# Shaping a minibinder for ribonuclease VapC

A glutamate stands out on one helix of the bacterial ribonuclease VapC, a charged residue beside a patch of phenylalanines and alanines. It offers a binder both a carboxylate for polar bonds and a short carbon stem to pack against.

The target sequence is: MVYLDTSAAVALFVPESASEQVAAWFAACAEQVVAADWILTEFASALSLKQRRGEIKAEDAQVLWSEFKAFCGTGLRLIPVTRVAFEEAARMVRDADSGLRAGDSLHLAVALEVGATRLVTTDATLAVNATRKGLQTVPL

The starting minibinder, 63 residues long, is: SETPKELVRRLSRLLFEALEKNSPALIEEARKILEQSGKNPEKEKRYMKKRFLIFAAIVAKNQ

The two are predicted to dock like this:
Amino acid sequence: MVYLDTSAAVALFVPESASEQVAAWFAACAEQVVAADWILTEFASALSLKQRRGEIKAEDAQVLWSEFKAFCGTGLRLIPVTRVAFEEAARMVRDADSGLRAGDSLHLAVALEVGATRLVTTDATLAVNATRKGLQTVPL
Amino acid sequence: SETPKELVRRLSRLLFEALEKNSPALIEEARKILEQSGKNPEKEKRYMKKRFLIFAAIVAKNQ
Repeated sequence: MVYLDTSAAVALFVPESASEQVAAWFAACAEQVVAADWILTEFASALSLKQRRGEIKAEDAQVLWSEFKAFCGTGLRLIPVTRVAFEEAARMVRDADSGLRAGDSLHLAVALEVGATRLVTTDATLAVNATRKGLQTVPL
Repeated sequence: SETPKELVRRLSRLLFEALEKNSPALIEEARKILEQSGKNPEKEKRYMKKRFLIFAAIVAKNQ
């Protein structure tokens, strides 16, 4: 079981420096890919930000959102974020040396809760914290 | 004639259909349309090639 965070999901659908590497990983991955429901909100937020910055137009954002929603229906299993996961996320973020932000801590908490063994992200801080918790990371 | 952005939108709709129908053939059709279009800017070509890879991977997992 492999946990997919929002940064990797954005790279799958929106061209970024890691897009080819994330796409190649996904194509080769035989494991079940999971993510927290939180990814719905973060992906929408990432598209809205790109639109506000003039990087994409509204019609492009709509197409990308529809594609992501279809991906969640076919290529990705979504996991609810429980109260326990929120509490674990808060505990991890309170460690000031972790460098974790609130959103990233939810990803890590859900990944640990569901027993994922690997986490894929383009975010270096999240990758370091996942490794510290015993998860393998995907080289990107 | 069709602009590069209009082509990208048309190919994107075809890729979405390929995902809905679980159809590798529609992804290959979209790839051929891009290759035959000739004079598209390299930016749009690179963008679409990455998307073909992603959608092919999703469809392959759902076979």

That glutamate is target E67. In the starting design it meets F16 from binder helix 1, along with R51 and F55 from binder helix 3. All structures and changes in binding described here are computed, and none is measured.

## 1. K to Y at position 61

Against the starting design, K to Y at position 61 likely ties on predicted binding. In helix 3, the lysine rests on target F26 and hydrogen-bonds to the backbone of F26 and C29. The tyrosine instead bonds to the backbone of target V33 and touches G75. One backbone anchor seems to substitute for another, and the lysine stays.

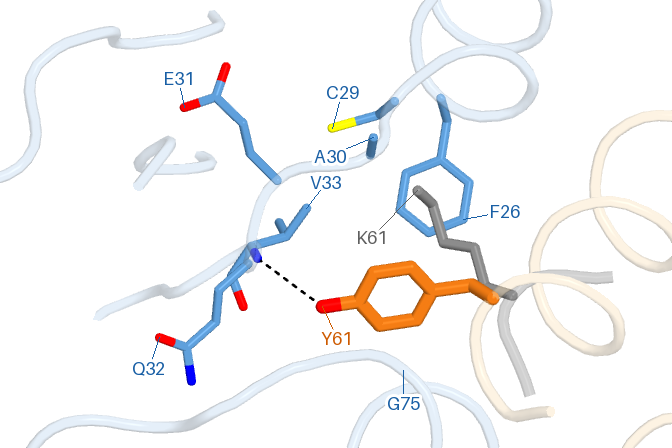
K to Y at position 61, with the old side chain gray, the new one orange, and target residues including F26, C29, V33 and G75 blue. The close-ups each come from a single predicted structure, whose polar contacts are dashed; some don't hold up in repeat predictions, and the text doesn't count them.

## 2. A to L at position 57

With A to L at position 57, predicted association is disfavored relative to the starting design. The helix 3 alanine lies against target F26 and A27, whereas the leucine variant cannot be placed reliably. A space suited to a methyl group may be too tight for leucine.

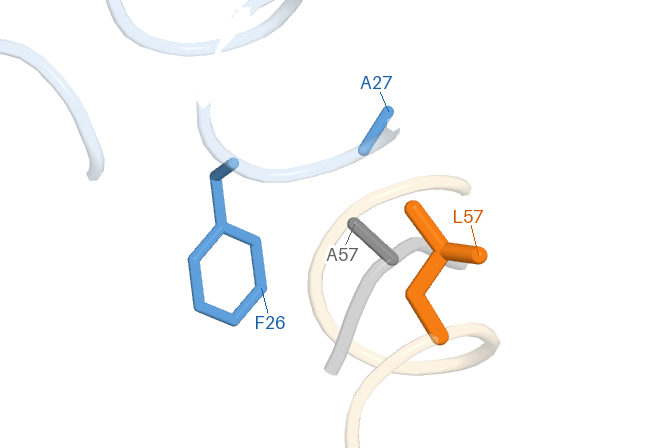
A to L at position 57, beside target F26 and A27.

## 3. F to V at position 55

Predicted affinity declines with F to V at position 55. The phenylalanine, in helix 3, contacts target F13 and E67, and the variant has no dependable bound structure. Valine plausibly lacks the reach and flat surface needed to span these residues.

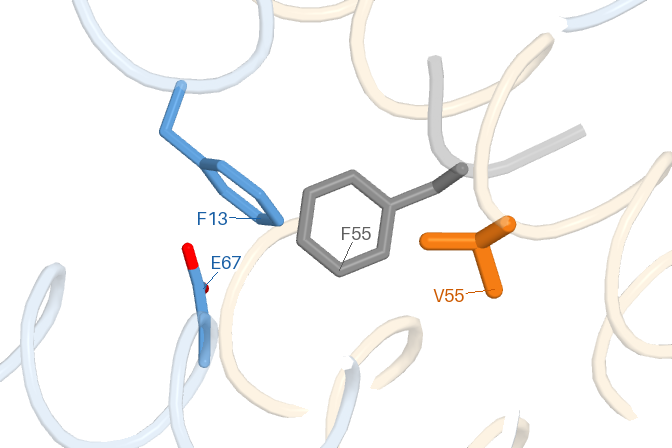
F to V at position 55, beside target F13 and E67.

## 4. I to V at position 54

Applied to the starting design, I to V at position 54 strongly favors predicted binding. This helix 3 side chain exchanges contact with target L12 for contact with A23. Removing one carbon may let the helix settle more comfortably, although the contacts hardly explain so large a gain. The variant becomes the best design so far.

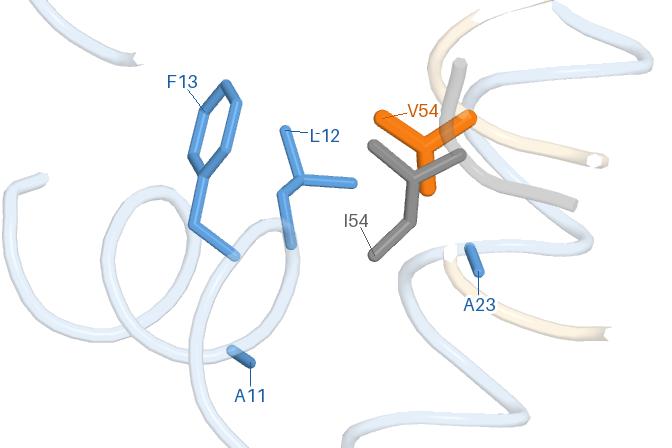
I to V at position 54, with target A11, L12, F13 and A23.

## 5. L to A at position 19

The prediction for L to A at position 19 flags a large affinity loss. In helix 1, leucine covers target A70, while alanine touches T74 instead. New contacts elsewhere, including a bond from binder R51 to the backbone of target F13, apparently cannot replace the lost nonpolar surface.

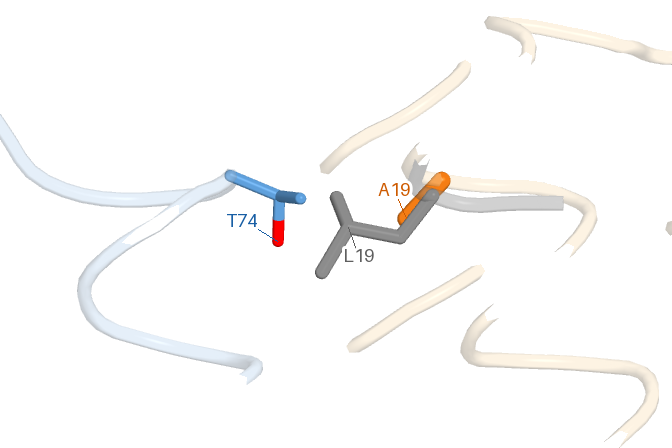
L to A at position 19 near target T74, with the old binder laid onto the new pose.

## 6. L to F at position 53

The binder bearing L to F at position 53 is expected to engage the target far less tightly than the best design so far. Leucine, in helix 3, lies across target A23 and A27, but phenylalanine shifts to A23 and A24. The rigid ring may fit this alanine surface less well than a branched aliphatic chain.

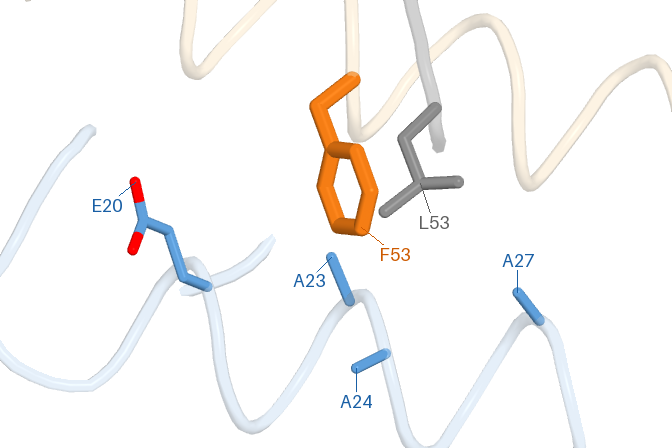
L to F at position 53, with target E20, A23, A24 and A27.

## 7. F to I at position 16

Against the best design so far, F to I at position 16 likely wins on predicted binding. Isoleucine keeps the contacts with target S66 and E67 and adds A70. Along helix 1, binder S12 gains a hydrogen bond to target E67 and binder L19 reaches target T74, though the end of helix 3 loses some packing. The smaller side chain may seat helix 1 better. I16 is carried forward with V54.

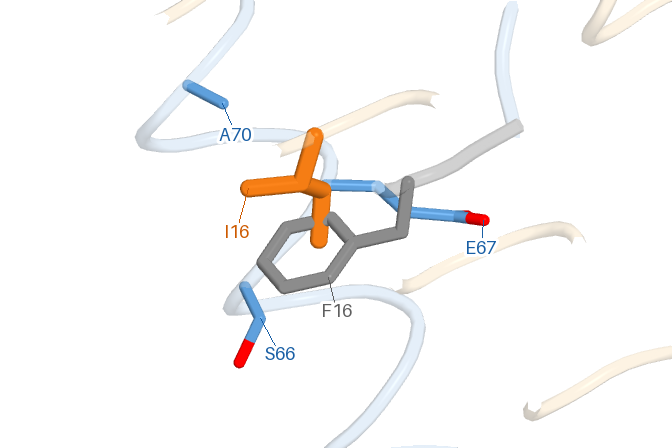
F to I at position 16, with target S66, E67 and A70.

## 8. I to Y at position 58

For the binder carrying I to Y at position 58, predicted association is strongly disfavored. The helix 3 isoleucine nestles among target F26, F71, T74 and G75, and no trustworthy arrangement emerges with tyrosine. Its long ring and polar tip may be hard to accommodate in this largely nonpolar hollow.

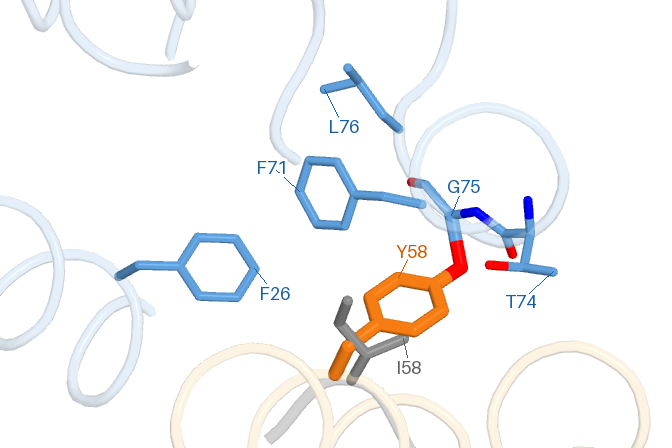
I to Y at position 58, among target F26, F71, T74, G75 and L76.

## 9. F to Y at position 55

Computed affinity shows little departure from the best design so far with F to Y at position 55. The ring stays on target F13, and packing against E67 gives way to a hydrogen bond. Some packing elsewhere is lost, including binder I16 on target A70, which may offset the new bond. Set beside the valine result, this suggests that the ring is what matters. F55 stays.

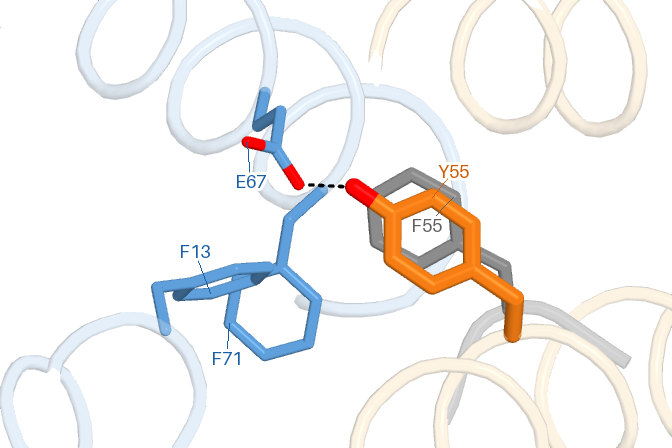
F to Y at position 55, with target F13, E67 and F71.

## 10. F to Q at position 55 and A to I at position 57

Together, F to Q at position 55 and A to I at position 57 strongly disfavor predicted binding. The original ring meets target F13 and E67, and the alanine meets A27, but the variant's placement is uncertain. Losing the ring and enlarging the alanine both echo earlier losses, so neither can be singled out.

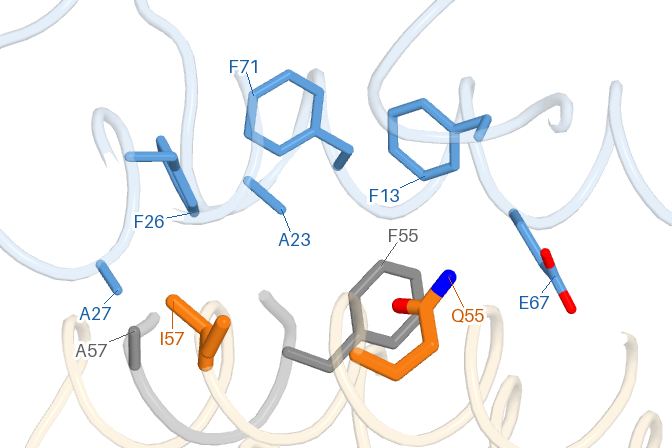
F to Q at position 55 and A to I at position 57, with target residues including F13, F26, A27 and E67.

## 11. L to Y at position 19 and A to W at position 57

A large affinity loss is predicted for L to Y at position 19 with A to W at position 57. Beforehand, the leucine touches target A70 and T74 and the alanine touches A27. Afterward, there is no reliable complex to inspect. Crowding by either aromatic group is a reasonable guess.

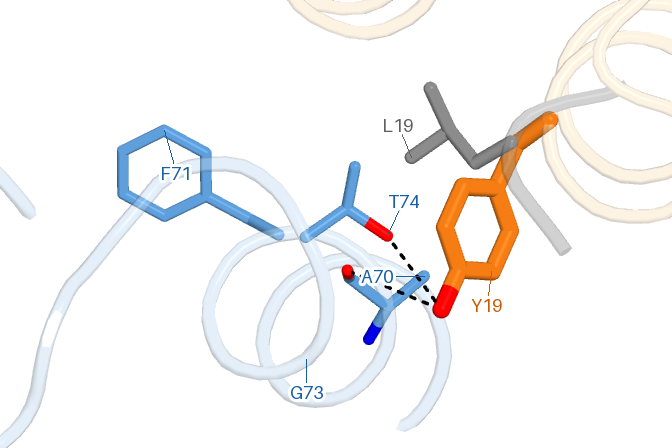
L to Y at position 19, with target A70, F71, G73 and T74.

## 12. L to V at position 19 and F to W at position 55

With L to V at position 19 and F to W at position 55, the binder is modelled to hold the target far less tightly. Valine keeps target T74 but loses A70, while tryptophan adds A70 and F71 to the old ring's F13 and E67. Binder N62 also loses its bond to the backbone of target T74. The shorter chain, the larger ring or both could be responsible.

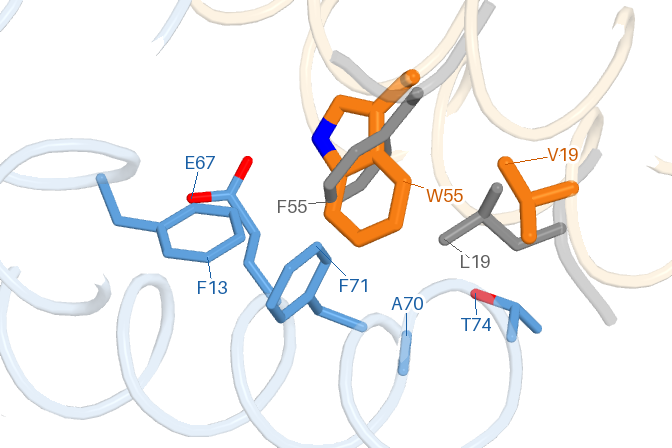
F to W at position 55 and L to V at position 19, with target F13, E67, A70, F71 and T74.

## 13. K to N at position 50 and R to L at position 51

K to N at position 50 with R to L at position 51 likely beats the best design so far on predicted binding. In helix 3, the lysine only grazes target P15, S19 and E20, whereas asparagine settles on A23. Leucine gives up arginine's salt bridge to target E67 and its bond to the F13 backbone, yet still packs against both residues.

Nearby, binder K43 gains target P15, binder R46 bonds to the backbone of target E16, and binder Y47 reaches target L64. Better packing may outweigh the lost polar bonds, though neither swap can take the credit alone. Both are carried forward.

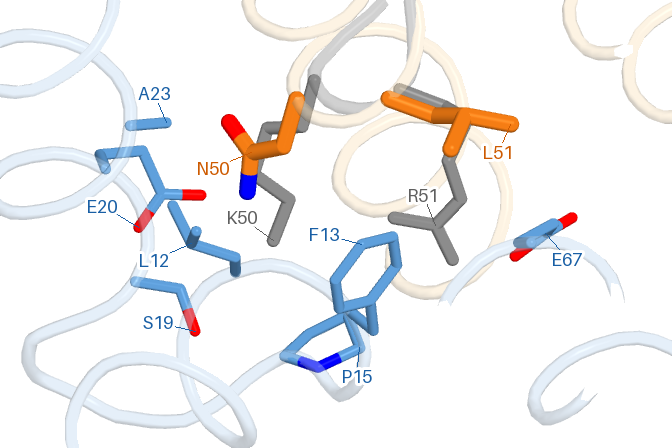
R to L at position 51 and K to N at position 50, with target residues including F13, E20, A23 and E67.

## 14. R to Y at position 46

With R to Y at position 46, predicted association is disfavored relative to the best design so far. The helix 3 arginine lies on target P15, bonds to the E16 backbone and forms a salt bridge with E20. Tyrosine merely brushes E20, and binder K43 and Y47 both leave target P15. The ring may disturb its neighbors' packing.

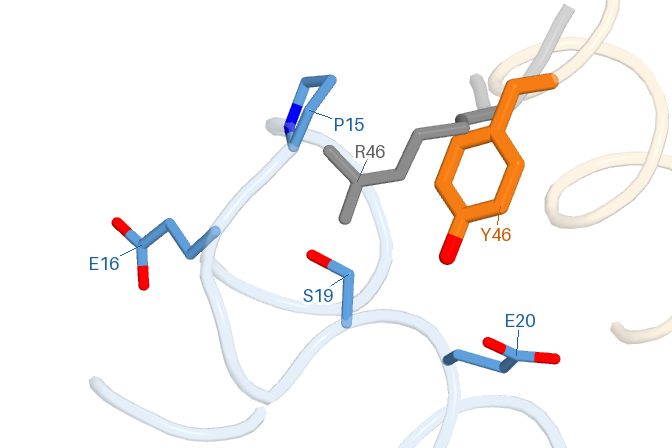
R to Y at position 46, with target P15, E16, S19 and E20.

## 15. R to D at position 9 and R to M at position 46

Predicted affinity is about unchanged by R to D at position 9 with R to M at position 46. In helix 1, R9 pairs with target D60 and touches V63, while aspartate finds no lasting partner. Methionine rests against target P15 and E20 without arginine's polar bonds. These salt bridges appear dispensable, unless the swaps offset each other. Both arginines stay.

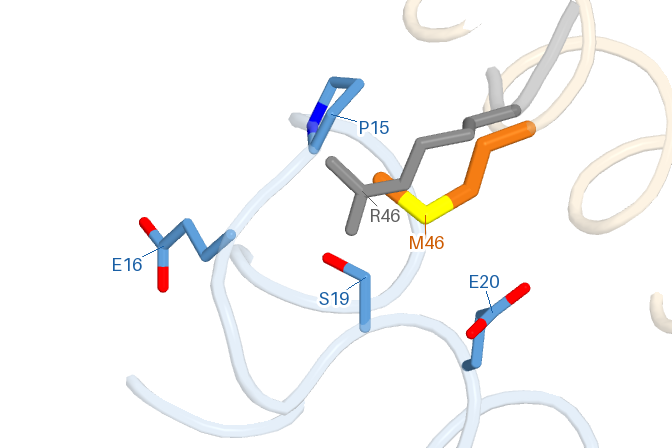
R to M at position 46, with target P15, E16, S19 and E20.

## 16. R to E at position 46

Applied to the best design so far, R to E at position 46 is predicted to be binding-neutral. Glutamate loses arginine's bonds and only skims target P15, E16, S19 and E20. Since even charge reversal is tolerated, tyrosine's cost probably lies elsewhere, perhaps in moving binder Y47 off target P15, a contact that survives here. The swap is not kept.

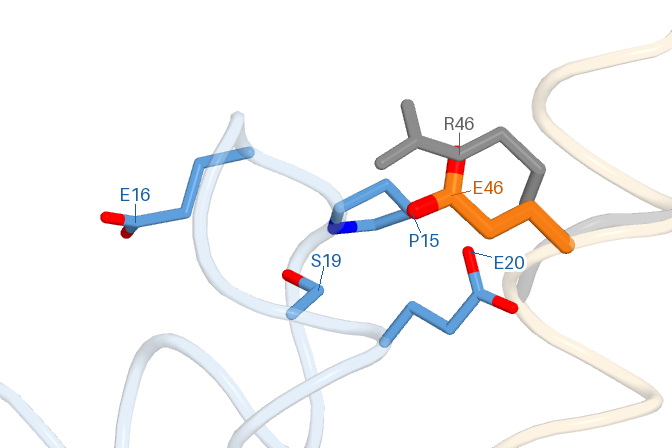
R to E at position 46, with target P15, E16, S19 and E20.

## 17. Y to W at position 47 and I to H at position 58

The prediction for Y to W at position 47 with I to H at position 58 points to a large affinity loss. In helix 3, tryptophan keeps target P15 but leaves L64 and E67 for F13 and V14, forfeiting tyrosine's hydrogen bond to E67. Histidine retains isoleucine's partners and bonds to the backbone of target F71 and T74. Burying a polar ring may cost more than those bonds repay, but tryptophan could equally be responsible.

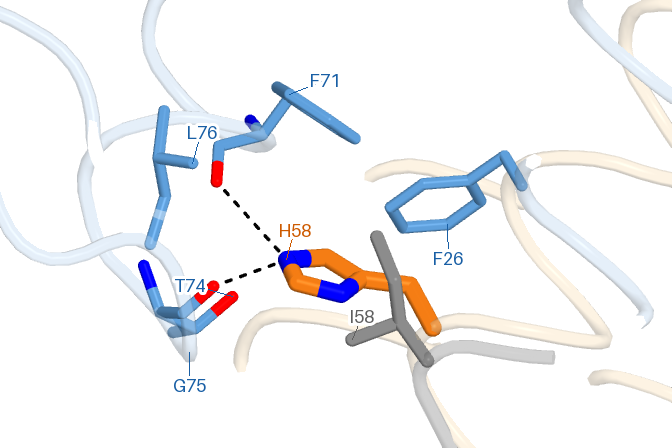
I to H at position 58, among target F26, F71, T74, G75 and L76.

## 18. R to N at position 9 and L to F at position 19

The binder bearing R to N at position 9 and L to F at position 19 is expected to engage far less tightly than the best design so far. Asparagine loses the salt bridge to target D60 and scarcely reaches V63. Phenylalanine extends beyond target A70 onto G73 and T74. Earlier variants make position 19 the likelier cause, although this pair does not isolate it.

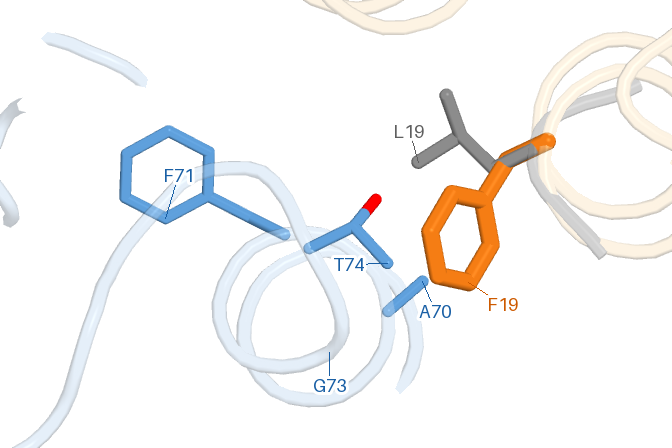
L to F at position 19, with target A70, F71, G73 and T74.

## The resulting design

The best design overall is: SETPKELVRRLSRLLIEALEKNSPALIEEARKILEQSGKNPEKEKRYMKNLFLVFAAIVAKNQ

It carries I16, N50, L51 and V54. Its interface is modelled with confidence, and its predicted binding is far better than that of the starting design.

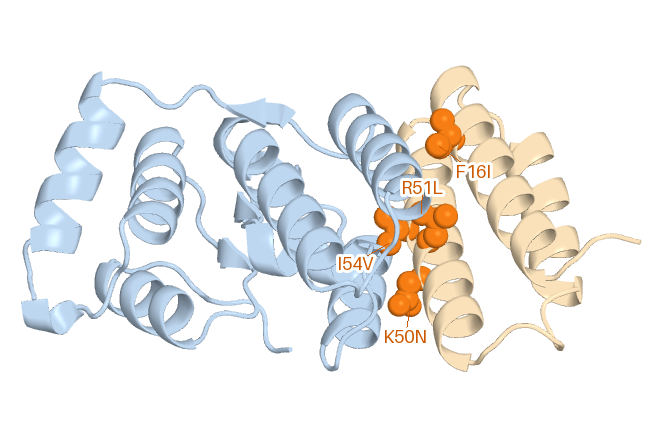
The whole complex, with the target pale blue, the binder pale orange, and side chains that differ from the start as orange spheres.

## What this target wants from a binder

The predictions favor compact nonpolar side chains across the middle of the interface. On binder helix 3, V54 and I58 fit against target F26 and F71, while binder L53 and A57 suit the surface around target A27. Position 55 favors a phenylalanine or tyrosine ring beside target F13 and E67. Binder N50 and L51 are favored as a pair.

On helix 1, the predictions favor isoleucine at position 16 and leucine at position 19, both against target A70. Binder S12 and Y47 supply hydrogen bonds to target E67, though neither is tested alone. The salt bridges from positions 9 and 46 seem to matter little.

The swaps to avoid, on these predictions, are added bulk at positions 53, 57 and 58, a much smaller side chain at 19 or 55, and tyrosine at 46. A close fit appears to count for more on this surface than larger side chains or extra polar bonds.